# Fitting a minibinder to a mycobacterial LppU protein

The surface covered by this minibinder is made largely of exposed strands, with arginines and aromatic side chains flanked by loops and a short helix. It belongs to an LppU/SCO3897 family protein from Mycobacteroides abscessus. Every structure and binding effect here was predicted by computer, not measured.

Target sequence: MKLKTAVGCIPLLALAMVGCTQQSTGQSGKKTTTTSVQSNVDFTSIPGQFPTPGALTSVGETRAPVGACVTMSGDLNNTQLETAECTSLQANYRVIQRVSTPDQCVADADRRFYENSPQGQYTACLDIVWDGKDCYALEKFIRRVACAQSSGQQLQKPVKLITSTTNANDCPNDGAVFPHPVRRFTVCMQTQK

Starting binder: MEEKIKEILKEKDIVSAKSIYNSSEGRYYDIPFFEKDKNSKKLIYKTVVFFETDSLDELEKKI

Predicted structure:
Amino acid sequence: MKLKTAVGCIPLLALAMVGCTQQSTGQSGKKTTTTSVQSNVDFTSIPGQFPTPGALTSVGETRAPVGACVTMSGDLNNTQLETAECTSLQANYRVIQRVSTPDQCVADADRRFYENSPQGQYTACLDIVWDGKDCYALEKFIRRVACAQSSGQQLQKPVKLITSTTNANDCPNDGAVFPHPVRRFTVCMQTQK
Amino acid sequence: MEEKIKEILKEKDIVSAKSIYNSSEGRYYDIPFFEKDKNSKKLIYKTVVFFETDSLDELEKKI
């Protein structure tokens, strides 16, 4: 009559084996690192890139949500900002912060976009969208282009992200350097051709 | 004002793309530029936000 209770111990054994490791996890040290061999740095996850709090105003939250990639274009007196996919070559900037006036952005933001909307004024604080697969023309608005584009322009390519210093001497020779002394990261570019 | 800013940038051999903002708190300039490094072929990206009521001497200090 009480023999059924002994059976309850058995289920325990089978589970222990299954919960182990097998599963791929152990071998994972897998070599996603193969991409690092190609020198392509992942610029999509820069530690400390986004100030906290990121939004100091709700004004402009639909036009310039923090974290969104955008196309900033136009002329000095007629600048436009439109959301864009971060993987699109048209996405030249990313919203890292939204504030009221341009002087309220973190001091090392790459650019600023100000708009006076029906809801009030706001400033989108922007970084350049860094992608190690793309090349960059350093124009009045940064322009992302395919590196295979043959041009007389001295295109720049992101080759290194430094998160421990902002010293330009740590970048490879011959290129643009984008230091961020407040947020403590530096993007190093290499001049192409 | 703008013409004097252009003179300062030209004297420092700076080519810039500036933005001018009109806000309820006044007028601002957002000036991204590259500074040539003295000892290498590097171009160092910098920005300055300059409020219209600031002195031009203060602008020159920021550049």

Each trial was compared with the parent, the best design up to that point. Below, residues numbered up to 63 are the binder's, and higher numbers are the target's.

## 1. Y28F/K41Y

Y28F/K41Y ranked far worse. In the parent, Y28 on the binder's second strand rested against target T101 and P102, while loop residue K41 lay against D174. The variant could not be placed reliably, so its contacts offered no explanation.

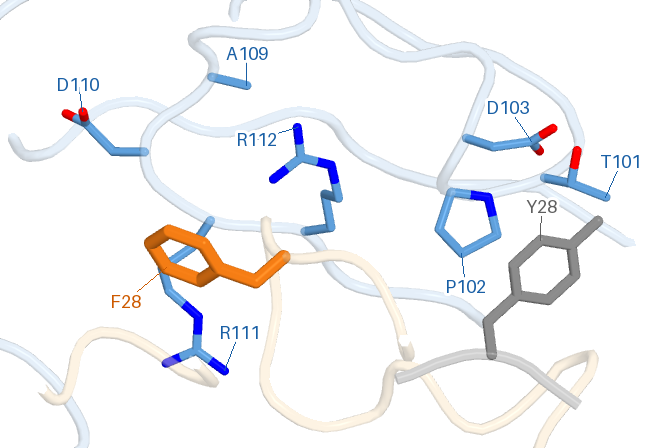
Y28F, overlaid on the parent's pose near target T101, P102 and R112, with the old side chain gray, the new one orange and target residues blue. The close-ups each come from a single predicted structure, whose polar contacts are dashed; the description keeps to bonds found in a majority of the models.

## 2. Y28F

Y28F alone ranked about the same. The ring kept P102 and traded T101 for Y114, apparently without needing its hydroxyl. That points to K41Y, or the combination, as the trouble in trial 1.

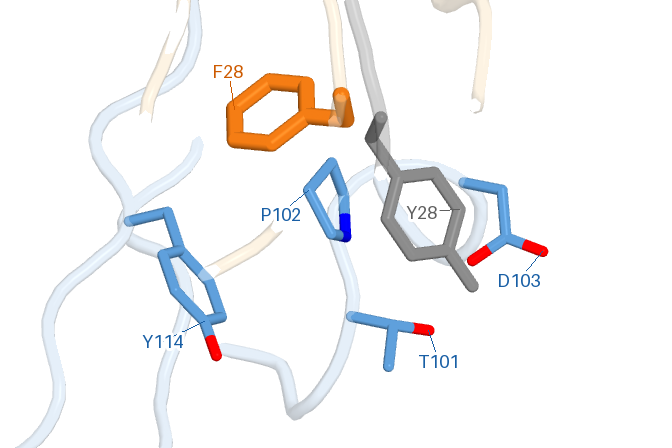
Y28F beside target T101, P102 and Y114.

## 3. K42Q

K42Q left the ranking essentially unchanged. The loop lysine had touched target A168, C171 and V177 and hydrogen-bonded to N173. In a shifted pose, glutamine kept V177 and bonded to the backbone of P172 and N173, suggesting that positive charge is optional here.

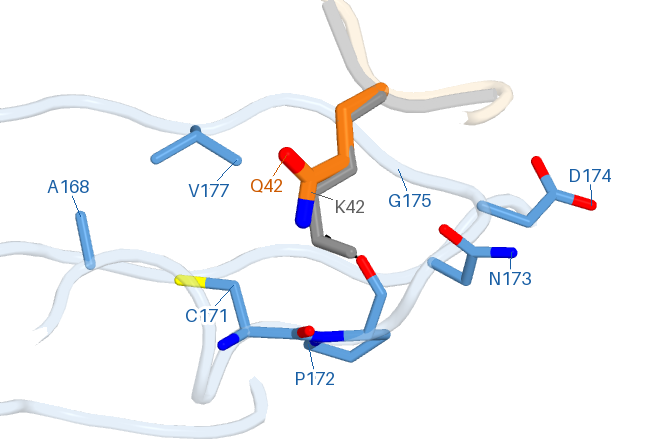
K42Q near target P172, N173 and V177.

## 4. F34L/Y45E

F34L/Y45E ranked worse. On the second strand, the smaller leucine still reached target L138 but lost F178. On the third, glutamate gave up tyrosine's hydrogen bond to the D110 backbone and put a negative charge near that aspartate. The binder also moved, and either lost packing or repulsion could be responsible.

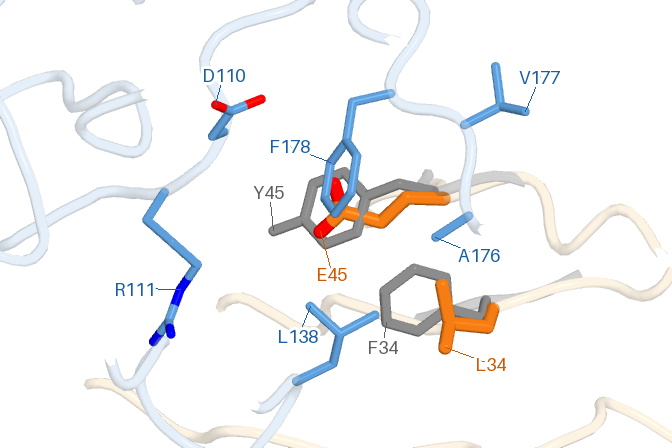
F34L and Y45E around target D110, L138 and F178.

## 5. A17W

A17W ranked better and became the parent. Alanine in this binder loop had touched only target K140, whereas tryptophan spread across L76, L138, E139 and K140. Burying more surface under the broad ring probably outweighed the loss of S24's hydrogen bond to Q121.

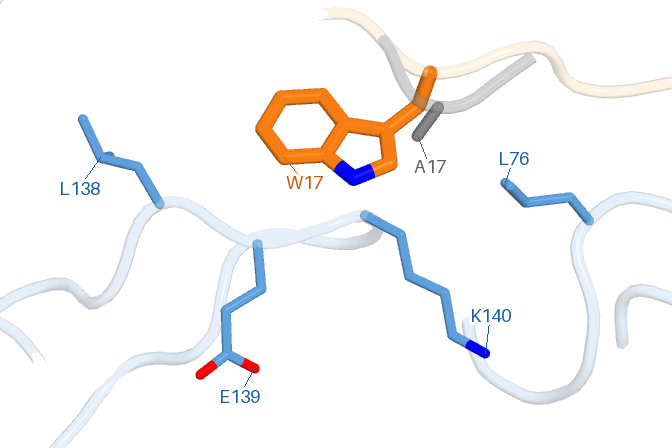
A17W among target L76, L138, E139 and K140.

## 6. P32N

With P32N, the ranking hardly moved. The second-strand proline had leaned on target R111, and asparagine hydrogen-bonded to it instead. Any gain may have been offset as W17 left L138 and E139 and Y21 lost its bond to the R112 backbone.

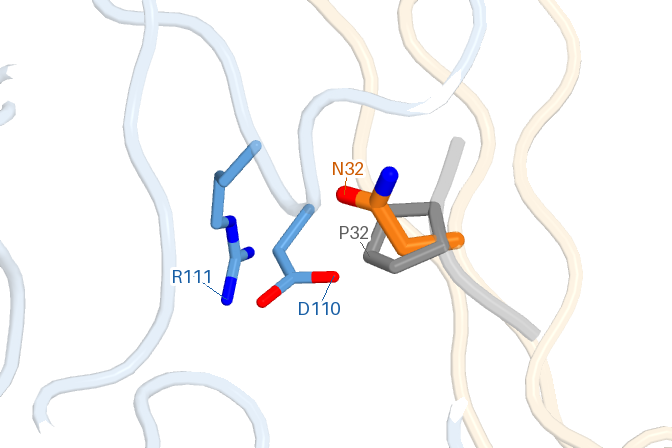
P32N next to target D110 and R111.

## 7. Y28Q/L43M

Y28Q/L43M ranked level with the parent. Glutamine exchanged ring packing for hydrogen bonds to target D103. On the third strand, methionine added contact with A176 and preserved the backbone bonds to G175 and V177, which need no particular side chain. The binder shifted, gaining and losing contacts elsewhere.

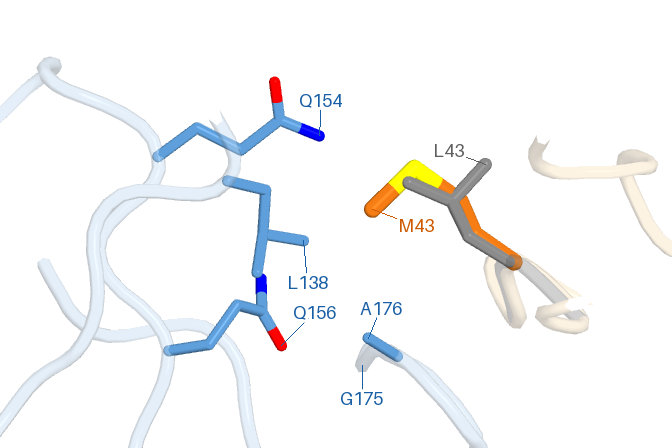
L43M near target G175 and A176.

## 8. I20L/Y28F

I20L/Y28F also ranked about the same. Leucine on the first strand retained the backbone bond to target L76 but lost isoleucine's contact with N77. F28 again sat against P102 and Y114. Both conservative swaps seemed tolerated.

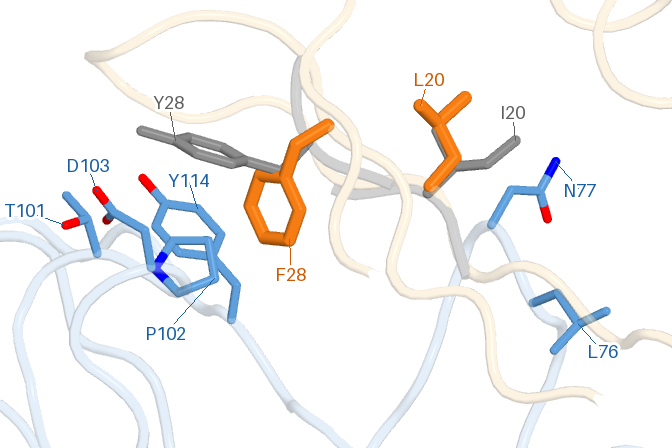
I20L and Y28F with target L76, N77, P102 and Y114.

## 9. S23L/P32N

S23L/P32N made no real difference. Leucine extended the loop's reach from target Y114 to T101 and P102, and N32 bonded to R111. However, R111 lost its hydrogen bond with S19 and its salt bridge with D30, perhaps cancelling the added packing.

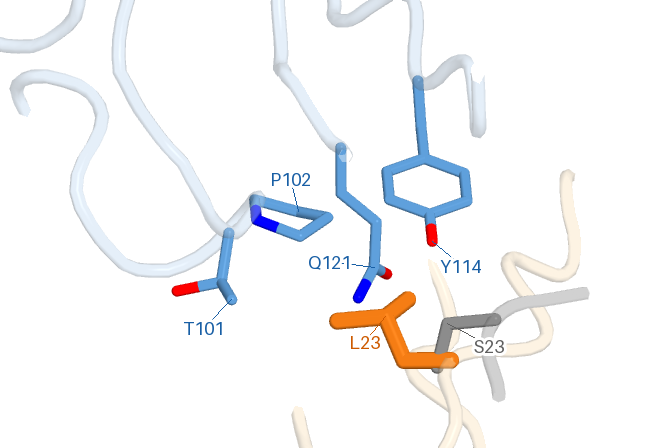
S23L beside target T101, P102 and Y114.

## 10. S24D/T47S

S24D/T47S ranked better and was carried forward. S24 had only grazed target Y114 and N116, while aspartate hydrogen-bonded to N116. On the third strand, T47 had bonded to the A109 backbone; in the new pose, serine bonded to the D110 backbone and to R112. Better-placed polar groups may explain the gain, though neither mutation was tried alone.

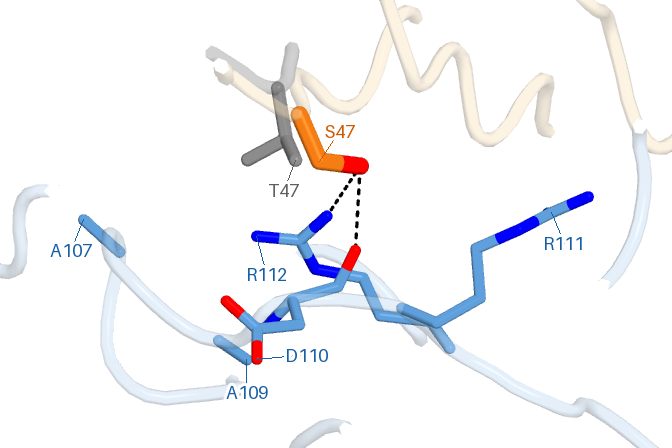
T47S near target A109, D110 and R112.

## 11. P32N

On the new parent, P32N again ranked about the same. This time asparagine lay against target R111 without a hydrogen bond. The binder moved, with W17 leaving its patch and I14 picking up L138 and E139, possibly in compensation.

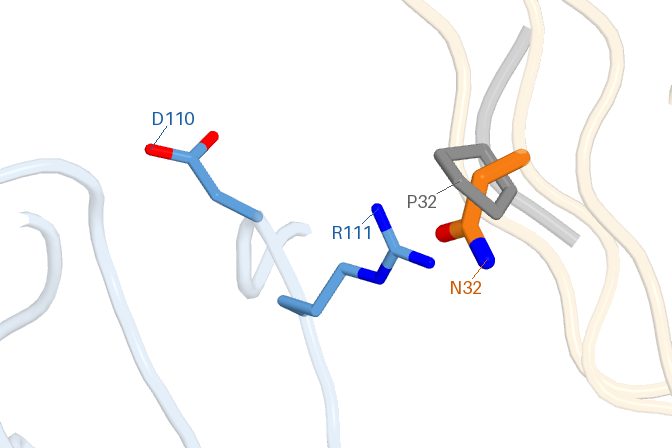
P32N alongside target D110 and R111.

## 12. S19Y/Y21M

S19Y/Y21M ranked worse. Both positions lie on the first strand. Y19 traded serine's hydrogen bond to target R111 for contact with L76 and T79. M21 kept Y114 and reached P102, but lost F113 and tyrosine's packing and backbone bond with R112. The new nonpolar contacts apparently did not replace those lost.

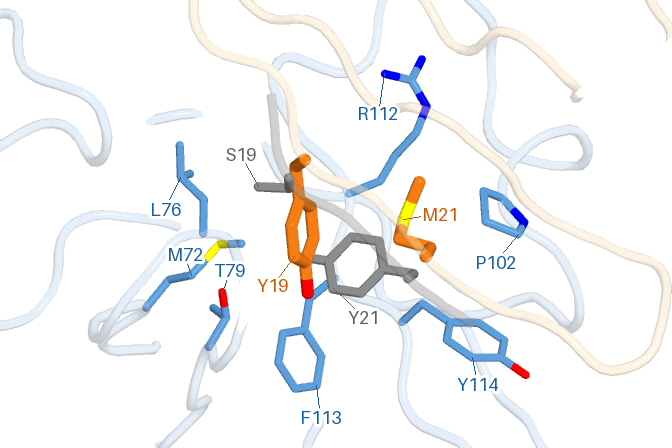
S19Y and Y21M near target L76, T79, R112 and Y114.

## 13. S19Y/Y45F

The pair S19Y/Y45F ranked worse too. In a shifted pose, Y19 touched target L76, R111, K140 and F141 and bonded to the K140 backbone, but serine's bond to R111 was gone. F45 kept its packing against D110 and F178 while losing the hydroxyl's bond. A wider footprint did not rescue the pair.

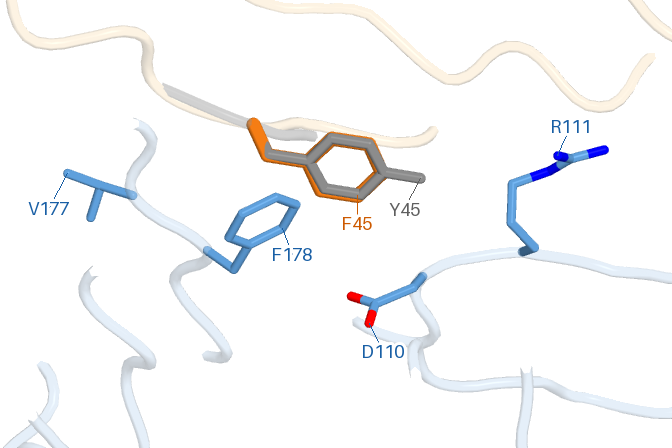
Y45F beside target D110 and F178.

## 14. L43F/V49M

L43F/V49M ranked worse than the parent. These third-strand positions kept their partners: target G175 and V177 for F43, and P102, D103 and R112 for M49. Both side chains grew without gaining anything, but the contacts do not explain the decline.

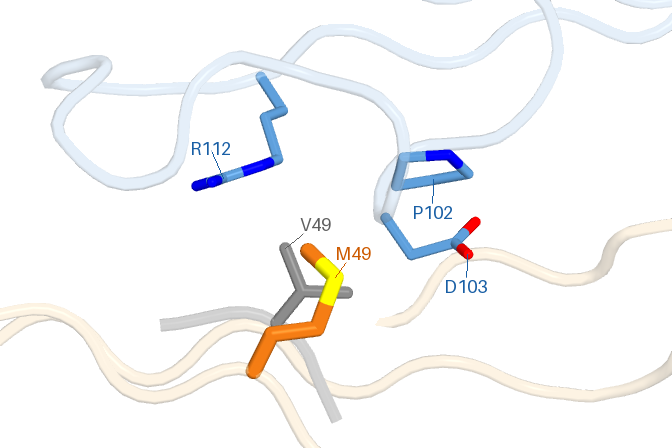
V49M against target P102, D103 and R112.

## 15. W17I/K41G

W17I/K41G ranked worse. The smaller isoleucine held target L76 but lost E139 and K140. Glycine gave up lysine's contact with D174 and its backbone bond to N173, and neighbouring K42 and L43 lost backbone bonds too. Reduced coverage and a more flexible loop are both plausible causes.

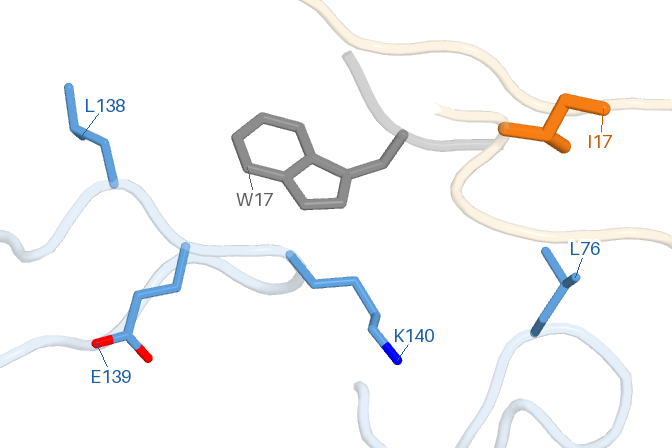
W17I near target L76, E139 and K140.

## 16. Y21I/K41N

For Y21I/K41N, the ranking was worse. N41 preserved lysine's contacts, while I21, like methionine earlier, lost target R112 and F113. The binder moved, and I20 lost its backbone bond to L76. Removing Y21 is the likelier cause, although that was never tested alone.

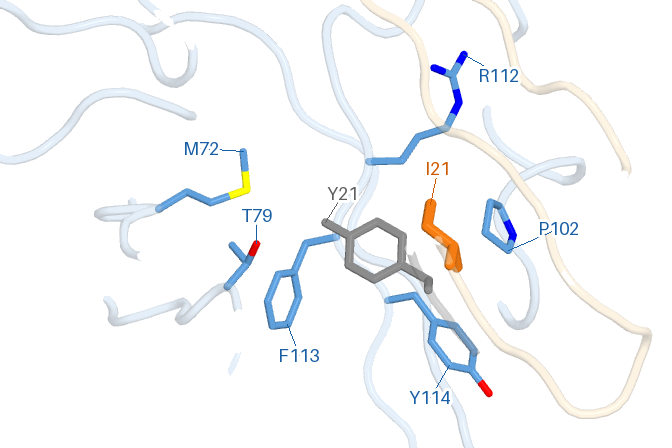
Y21I among target P102, R112, F113 and Y114.

## 17. Y45F/F51K

Y45F/F51K ranked better and became the parent. F45 again lost the hydroxyl's bond but stayed against target D110 and F178. Position 51, on the third strand, had no lasting hold on the target before or after. The binder resettled: W17 left its patch, S16 engaged R111 and K140, and K18 reached L76. That rearrangement may underlie the gain, which cannot be assigned to either mutation.

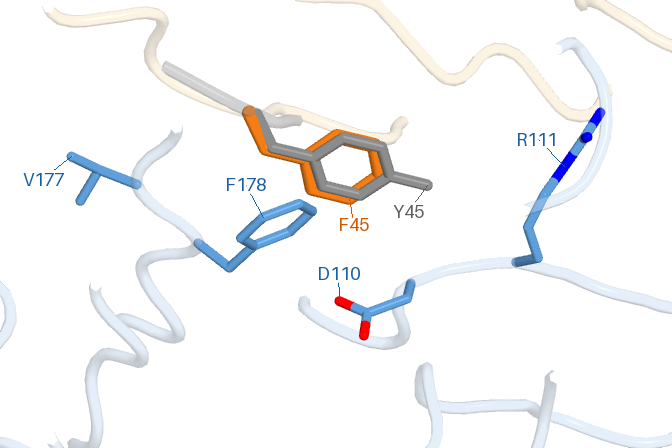
Y45F near target D110, V177 and F178.

## 18. S19Y

S19Y alone ranked worse. In this pose, neither serine nor tyrosine made persistent contact with the target, but neighbouring K18 lost F141. Every variant carrying Y19 had ranked worse, so its bulk may disturb the first strand indirectly.

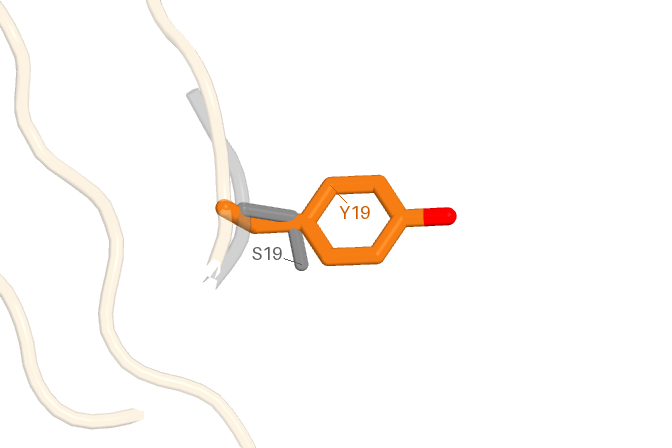
S19Y, with no target residue close enough to draw.

## What the target wants

The best design came from trial 17 and carried A17W/S24D/Y45F/T47S/F51K. It ranked far better than the start, with a confidently predicted interface.

Final binder: MEEKIKEILKEKDIVSWKSIYNSDEGRYYDIPFFEKDKNSKKLIFKSVVFKETDSLDELEKKI

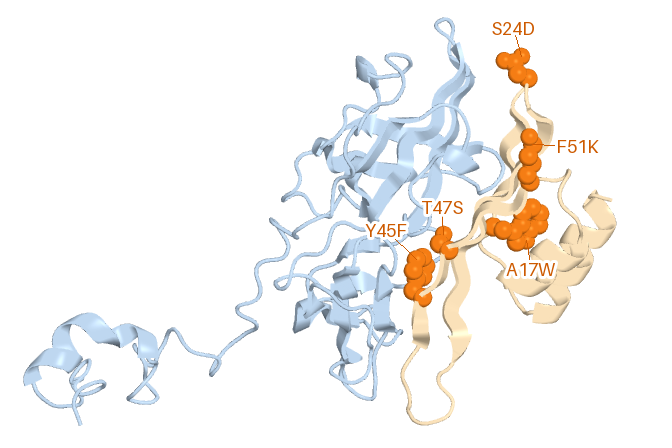
The final complex, with the target pale blue, the binder pale orange and side chains that differ from the start as orange spheres.

The predictions favor backbone pairing between binder positions 41 to 45 and the target stretch from N173 to V177, with aromatic rings at 34 and 45 covering F178. Target R111 and R112 were met by the acidic D30, which was never varied, and R112 also by the small, polar S47. The favored designs kept tyrosine at 21, serine at 19 and a compact valine at 49, and gained aspartate at 24, which ended up bonded to Q121. Tryptophan helped at 17, although S16 and K18 eventually took over K140 and L76. Positions 28, 32 and 42 accepted other side chains.

The clearest thing to avoid is tyrosine at 19. On the weaker evidence of paired mutations, the predictions also disfavor an acid at 45 facing D110, tyrosine or glycine at 41, smaller replacements for W17, Y21 or F34, and enlarging 43 and 49 together.